# Nanobody replacements against Cas2

The target is the CRISPR-associated protein Cas2 from unclassified Gammaproteobacteria.

Target sequence: MKYAVVINLDYSSHPQALLGRLWQDIKHGMEEAGFARDGRCFTIQLPREQACALARSVMEQLAAQSEYHAHHIHSYLKDFYGYDVSATTNLLVAPLDGIVVRQERED

Starting nanobody, numbered sequentially along the chain: QVQLVESGGGLVQAGGSLRLSCAASGITSSIIIMGWYRQAPGKERELVAGIILIIDSTYYADSVKGRFTISRDNAKNTVYLQMNSLKPEDTAVYYCAARRKGDPDKFYWGQGTQVTVSS

Here is the predicted structure of the unmutated complex.
Amino acid sequence: MKYAVVINLDYSSHPQALLGRLWQDIKHGMEEAGFARDGRCFTIQLPREQACALARSVMEQLAAQSEYHAHHIHSYLKDFYGYDVSATTNLLVAPLDGIVVRQERED
Amino acid sequence: QVQLVESGGGLVQAGGSLRLSCAASGITSSIIIMGWYRQAPGKERELVAGIILIIDSTYYADSVKGRFTISRDNAKNTVYLQMNSLKPEDTAVYYCAARRKGDPDKFYWGQGTQVTVSS
């Protein structure tokens, strides 16, 4: 079972230098917890409940740090959500009937 | 850097119980997830149970829910698998597994312990 957690910061409402530091701490904390990262998407081979609880634990640990405690870490987040990636579709496979794929070699 | 040693396997009649233990040694402060997997002859290794140590959260394969319980000693880097109502289908080599922080997707394995359930 593979689960994904997406974390986006609210750059429109806060100083970029502060969010830059927070983002580095989030990346480190999520990777230390065992998540693999692709941009703002963090994945782990765990069931939904455990993956979500683990991601929340990372954010709670960051919130306890003095730098972030005074600013209520959740106020910096634009998105913090998860989804199940076990059922994915590769859209690069052959198209459905009636759809033509054009490539350079057709020249 | 992490070593896992399983114990408690053996031969038991159907309906019986066994308790497996897995002791971790080495750089154990880095362990974030421990669990049990099993492999029957001619089959792939499959999850049995796991525990996420920092949040104390457990999870199980559907085939063992209600019969098996994973637990740990809070003062030790040891996990247990209590196996009740054993069936011949539970016959397998049982492996302890650990995952460390900083190593996504890498599992550390014990050498395994045989569990045989006779009918």

All structures and effects on binding are computed, and none has been confirmed by experiment.

## Y59T

Problem: How does Y59T, in the nanobody's CDR2, affect binding?

Solution: Predicted binding is sharply reduced. Y59 packs against target L46, P47 and Q50, whereas the variant has no reliable pose. Threonine is probably too short to cover this patch. The starting design remains the parent sequence.

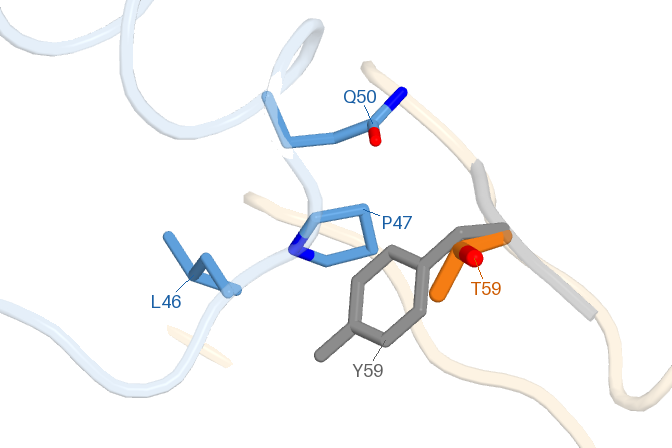
Y59T on the parent's pose, with the old side chain gray, the new one orange and target L46, P47 and Q50 blue. The close-ups each come from a single predicted structure, whose polar contacts are dashed; some don't hold up in repeat predictions, and the text doesn't count them.

## I54L

Problem: What follows from I54L in CDR2?

Solution: The replacement is predicted to strengthen binding and enters the parent sequence. Both side chains pack against the target's own L54, on a helix. Leucine's different branching may fit better, though the contacts alone do not explain the gain.

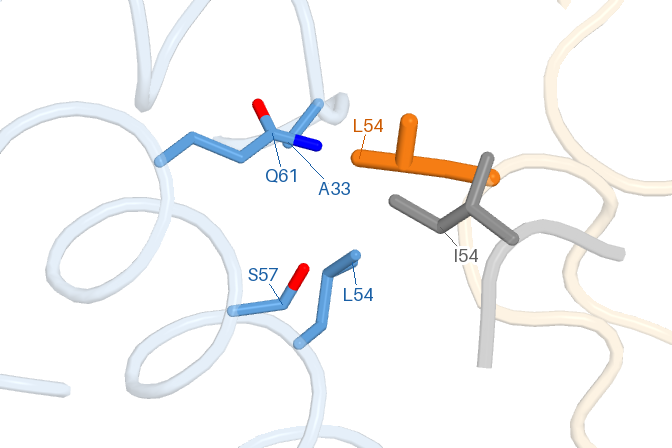
I54L with target A33, L54, S57 and Q61.

## I32L + Y59N

Problem: How does the nanobody fare with I32L in CDR1 and Y59N in CDR2?

Solution: Predicted binding falls steeply, and both replacements are dropped. In the parent, I32 rests on target G34 and Y59 covers target L46, P47 and Q50. The variant cannot be placed confidently. Losing the ring again is a plausible cause, but I32L may contribute.

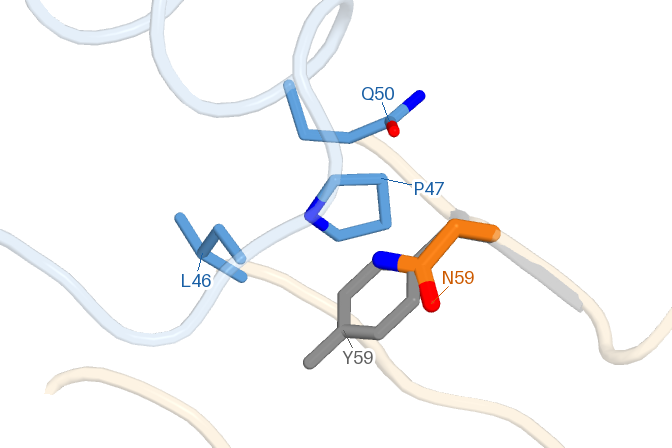
Y59N on the parent's pose, with target L46, P47 and Q50.

## I33P + T58Q

Problem: What is the effect of I33P in CDR1 with T58Q in CDR2?

Solution: The pair is predicted to weaken binding greatly and is discarded. I33 packs on target L46, while T58 only grazes target Q50. No dependable pose remains. Proline constrains the backbone and lacks an amide hydrogen, so it may distort CDR1, although its effect is not isolated.

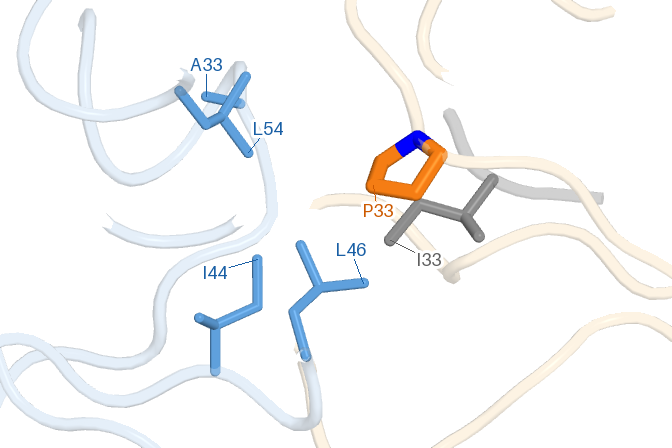
I33P with target A33, I44, L46 and L54.

## L54K + P104I

Problem: What happens with L54K in CDR2 and P104I in CDR3?

Solution: Predicted binding is reduced, so the parent sequence stands. The nanobody's K54 still packs on target L54 and adds a hydrogen bond to target Q61. However, I104 touches only target A36, where proline also covered G34 and F35.

Nanobody R99 shifts its hydrogen bond from the backbone of target Q45 to that of G34, K101 stops packing on target E32, and F107 leaves target Q45. CDR3 may sit less well without the rigid proline, though either replacement could be responsible.

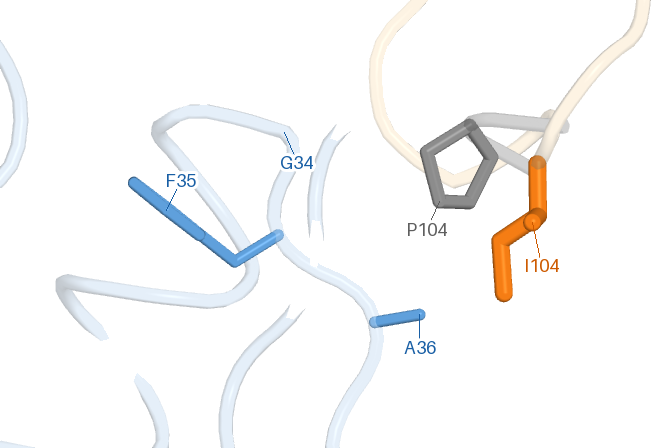
P104I with target G34, F35 and A36.

## Y59F + P104L

Problem: How do Y59F in CDR2 and P104L in CDR3 change binding?

Solution: Predicted binding is greatly reduced, and neither is kept. The parent's Y59 lies on target L46, P47 and Q50, and its P104 on target G34, F35 and A36. The variant's placement is uncertain. Phenylalanine keeps the ring, so the missing hydroxyl, the replaced proline or both may matter.

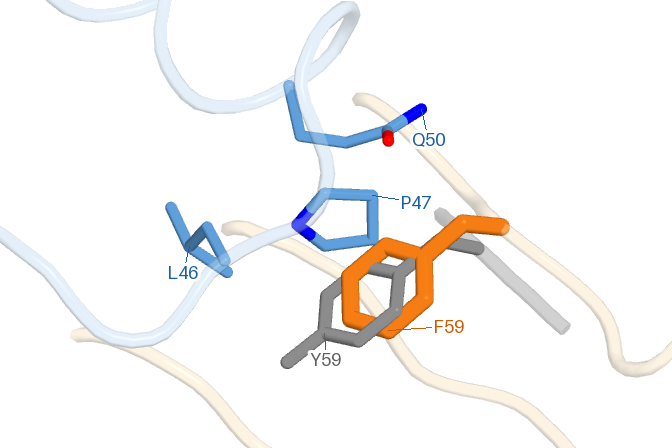
Y59F with target L46, P47 and Q50.

## I55V

Problem: What does I55V in CDR2 do?

Solution: It is predicted to weaken binding severely and is not retained. I55 packs on target A53 and L54, but with valine no convincing pose emerges. Valine is just one carbon smaller, suggesting that this nonpolar helix face needs isoleucine's reach.

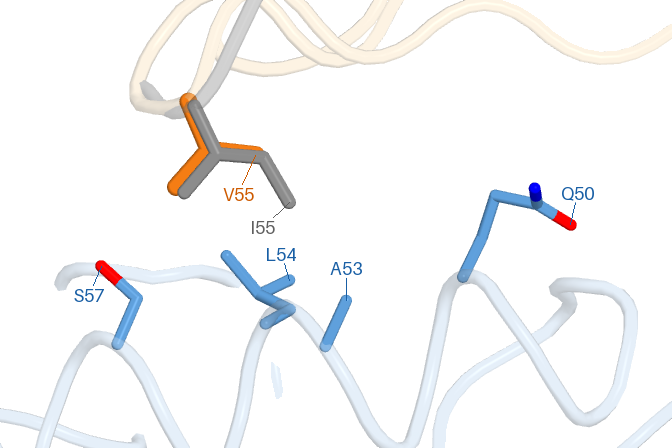
I55V on the parent's pose, with target Q50, A53, L54 and S57.

## T58S + Y59W

Problem: What comes of the neighboring CDR2 replacements T58S + Y59W?

Solution: Predicted binding is improved, and both join the parent sequence. S58 makes a backbone hydrogen bond with target Q50, which T58 hardly reached. W59 keeps tyrosine's contacts with target L46, P47 and Q50, while nanobody F107 loses its packing on target Q45. The broader ring may cover the patch better, but the credit cannot be divided.

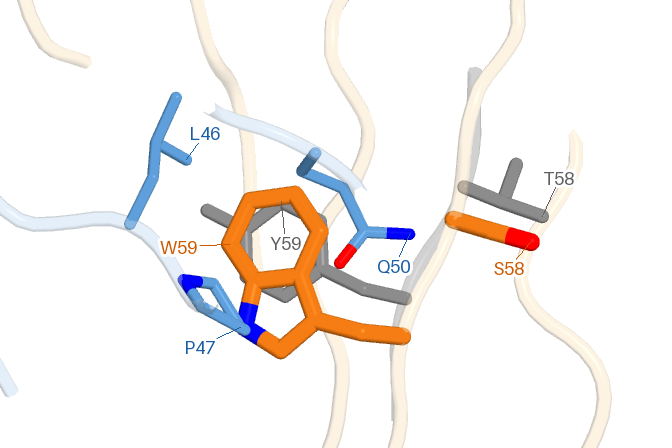
T58S + Y59W with target L46, P47 and Q50.

## R99A + K101N

Problem: How does binding respond to R99A + K101N in CDR3?

Solution: A large reduction is predicted, leaving the parent sequence as it is. R99 hydrogen-bonds to the backbone of target Q45, and K101 packs and forms a salt bridge with target E32. The variant removes both positive charges and has no trustworthy pose. Either loss could be the cause.

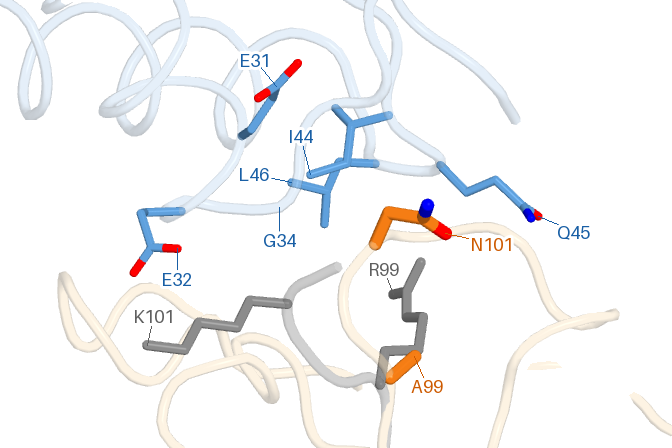
R99A + K101N on the parent's pose, with target E31, E32, G34, I44, Q45 and L46.

## I32V + K101N

Problem: What results from I32V in CDR1 with K101N in CDR3?

Solution: This pair is predicted to strengthen binding and is carried forward. V32 packs on target A33, where isoleucine touched G34. N101 still packs on target E32 but trades the salt bridge for hydrogen bonds to its side chain and backbone. Nanobody P104 also gains packing on target A36.

Neither replacement is isolated, but asparagine is evidently tolerated here, which points to R99A as the likelier problem in the previous variant.

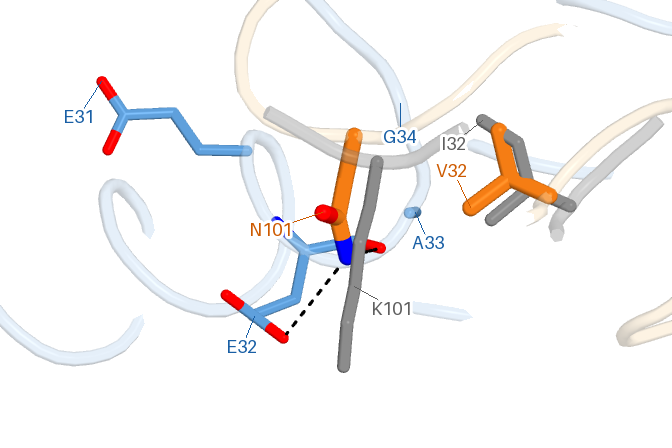
I32V + K101N with target E31, E32, A33 and G34.

## R99S + D105H

Problem: How do R99S and D105H, both in CDR3, affect the complex?

Solution: Predicted binding drops heavily, and the pair is set aside. R99 packs on target Q45 and hydrogen-bonds to its backbone, while D105 forms a salt bridge with target K2 and a hydrogen bond with Q45. Neither S99 nor H105 holds a steady contact.

Nanobody R100 now bonds to the backbone of target E31, and N101 and D103 engage target Q45. Meanwhile N101 loses its packing and backbone bond with target E32, and P104 leaves target G34. The loop appears to slip without its polar anchors.

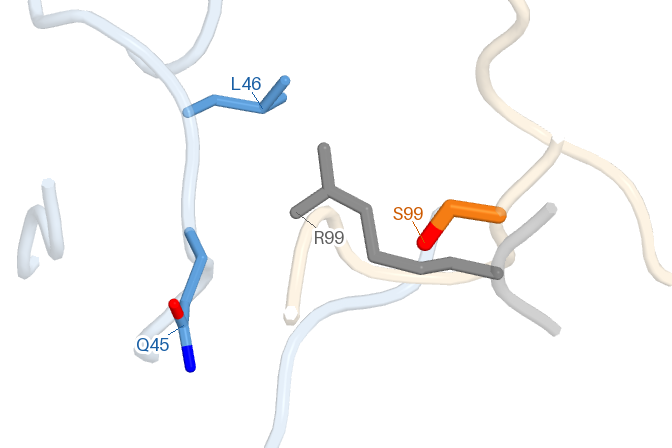
R99S with target Q45 and L46.

## N101L + D105S

Problem: What is expected from N101L + D105S in CDR3?

Solution: Predicted binding is much reduced, so neither is adopted, and the pose becomes unreliable. Leucine's side chain cannot reproduce N101's hydrogen bonds with target E32. Serine lacks the charge that pairs D105 with target K2 and may not reach target Q45. Either change could account for the result.

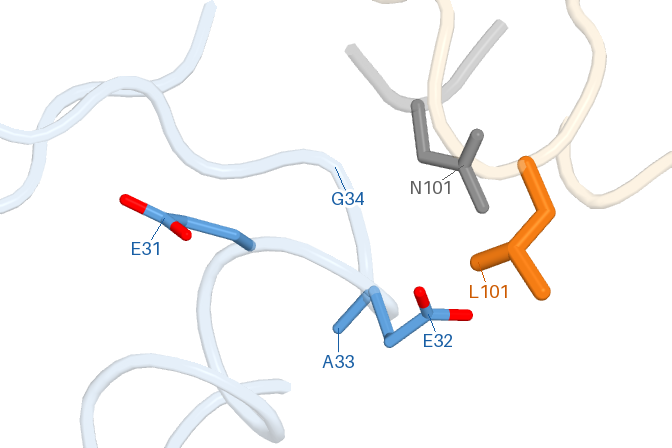
N101L with target E31, E32, A33 and G34.

## I52V + G102S

Problem: What happens when I52V in CDR2 accompanies G102S in CDR3?

Solution: Predicted binding is improved, giving a new parent sequence. V52 retains isoleucine's packing on target L46, Q50 and L54. G102 brushes target E31, whereas S102 has no lasting contact. Nanobody I33 gains target I44 and nanobody L54 gains packing on target L54, while P104 loses target G34. The smaller valine may let its neighbors settle closer, though serine could also help by shaping CDR3.

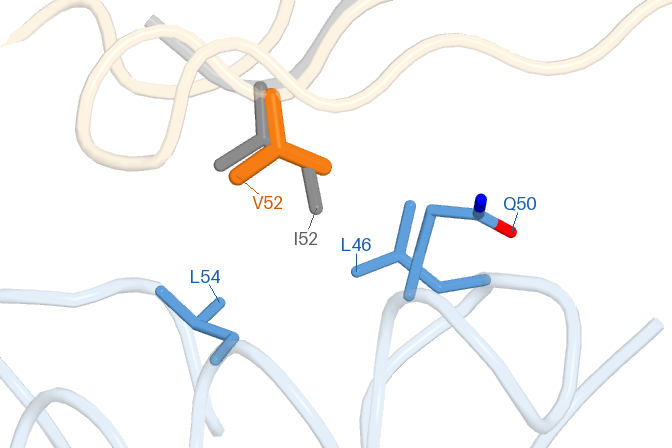
I52V with target L46, Q50 and L54.

## I33V

Problem: What difference does I33V make in CDR1?

Solution: Predicted binding is essentially unchanged, and the parent keeps isoleucine. I33 packs on target I44 and L46, but V33 reaches only L46. The I44 contact therefore seems to contribute little.

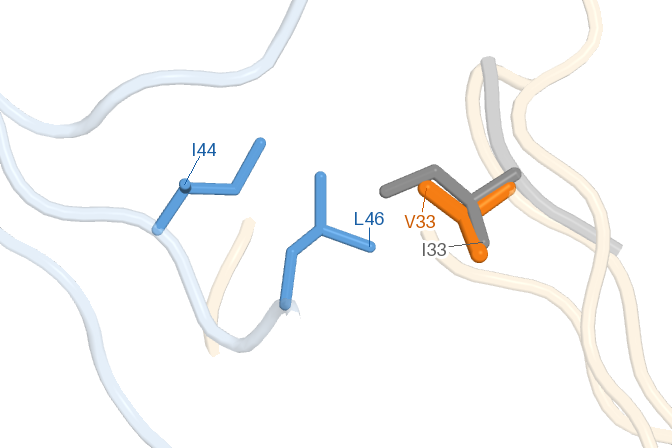
I33V with target I44 and L46.

## S57R + P104I

Problem: How does S57R in CDR2 combined with P104I in CDR3 fare?

Solution: The combination is predicted to weaken binding markedly and is left out. Nanobody S57 hydrogen-bonds to target Q50, and P104 packs on target A36. The variant finds no credible pose. Arginine may crowd Q50, and losing proline may loosen CDR3, but these effects cannot be separated.

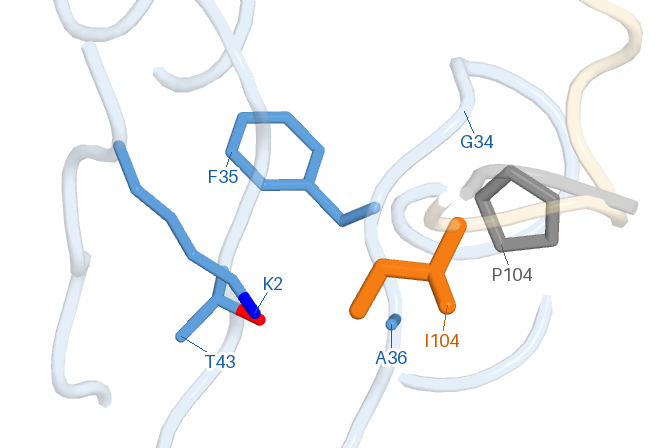
P104I on the parent's pose, with target K2, G34, F35, A36 and T43.

## S57N + D105T

Problem: What do S57N in CDR2 and D105T in CDR3 do together?

Solution: Predicted binding is strongly reduced, with no well-defined pose, and the parent sequence stays. In this parent, D105 only skims target K2 and Q45. Suspicion thus falls on disturbing the hydrogen bond from nanobody S57 to target Q50, although the lost negative charge may still matter.

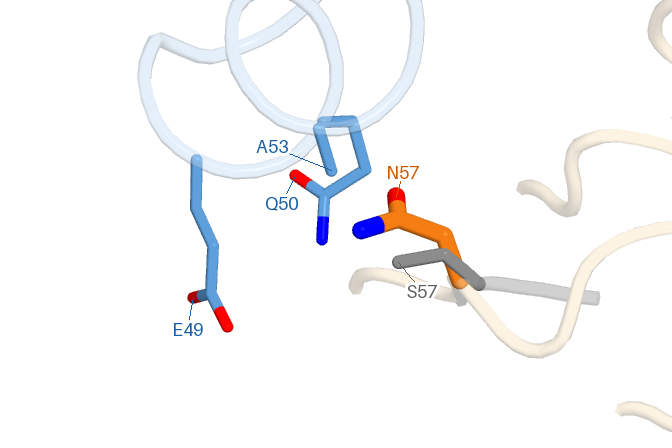
S57N on the parent's pose, with target E49, Q50 and A53.

## What the target wants

The best design carries I32V + I52V + I54L + T58S + Y59W + K101N + G102S. Its predicted binding is greatly improved over the start, and its interface is modelled with confidence.

Final sequence: QVQLVESGGGLVQAGGSLRLSCAASGITSSIVIMGWYRQAPGKERELVAGIVLLIDSSWYADSVKGRFTISRDNAKNTVYLQMNSLKPEDTAVYYCAARRNSDPDKFYWGQGTQVTVSS

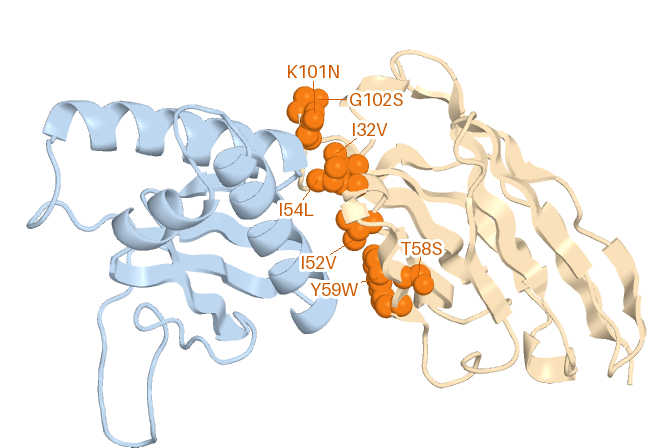
The final complex, with the target pale blue, the nanobody pale orange and side chains differing from the start as orange spheres.

The predictions favor nonpolar packing on target L46, P47, A53 and L54. The nanobody supplies this through a large aromatic at 59, tryptophan or tyrosine, together with V52, L54 and I55. In CDR1, V32 rests on target A33, and either isoleucine or valine serves at 33.

They also favor well-placed polar groups. Nanobody S57 and the backbone of S58 bond to target Q50, R99 reaches the backbone of target Q45, and asparagine or lysine at 101 engages target E32. Proline at 104 suits the surface at target A36.

The clearest things to avoid are shortening I55 and putting a small residue at 59. Every variant replacing nanobody S57, R99, P104 or D105 also has reduced predicted binding, as do those carrying I33P or N101L. Each of these includes a second replacement, so those warnings are less certain.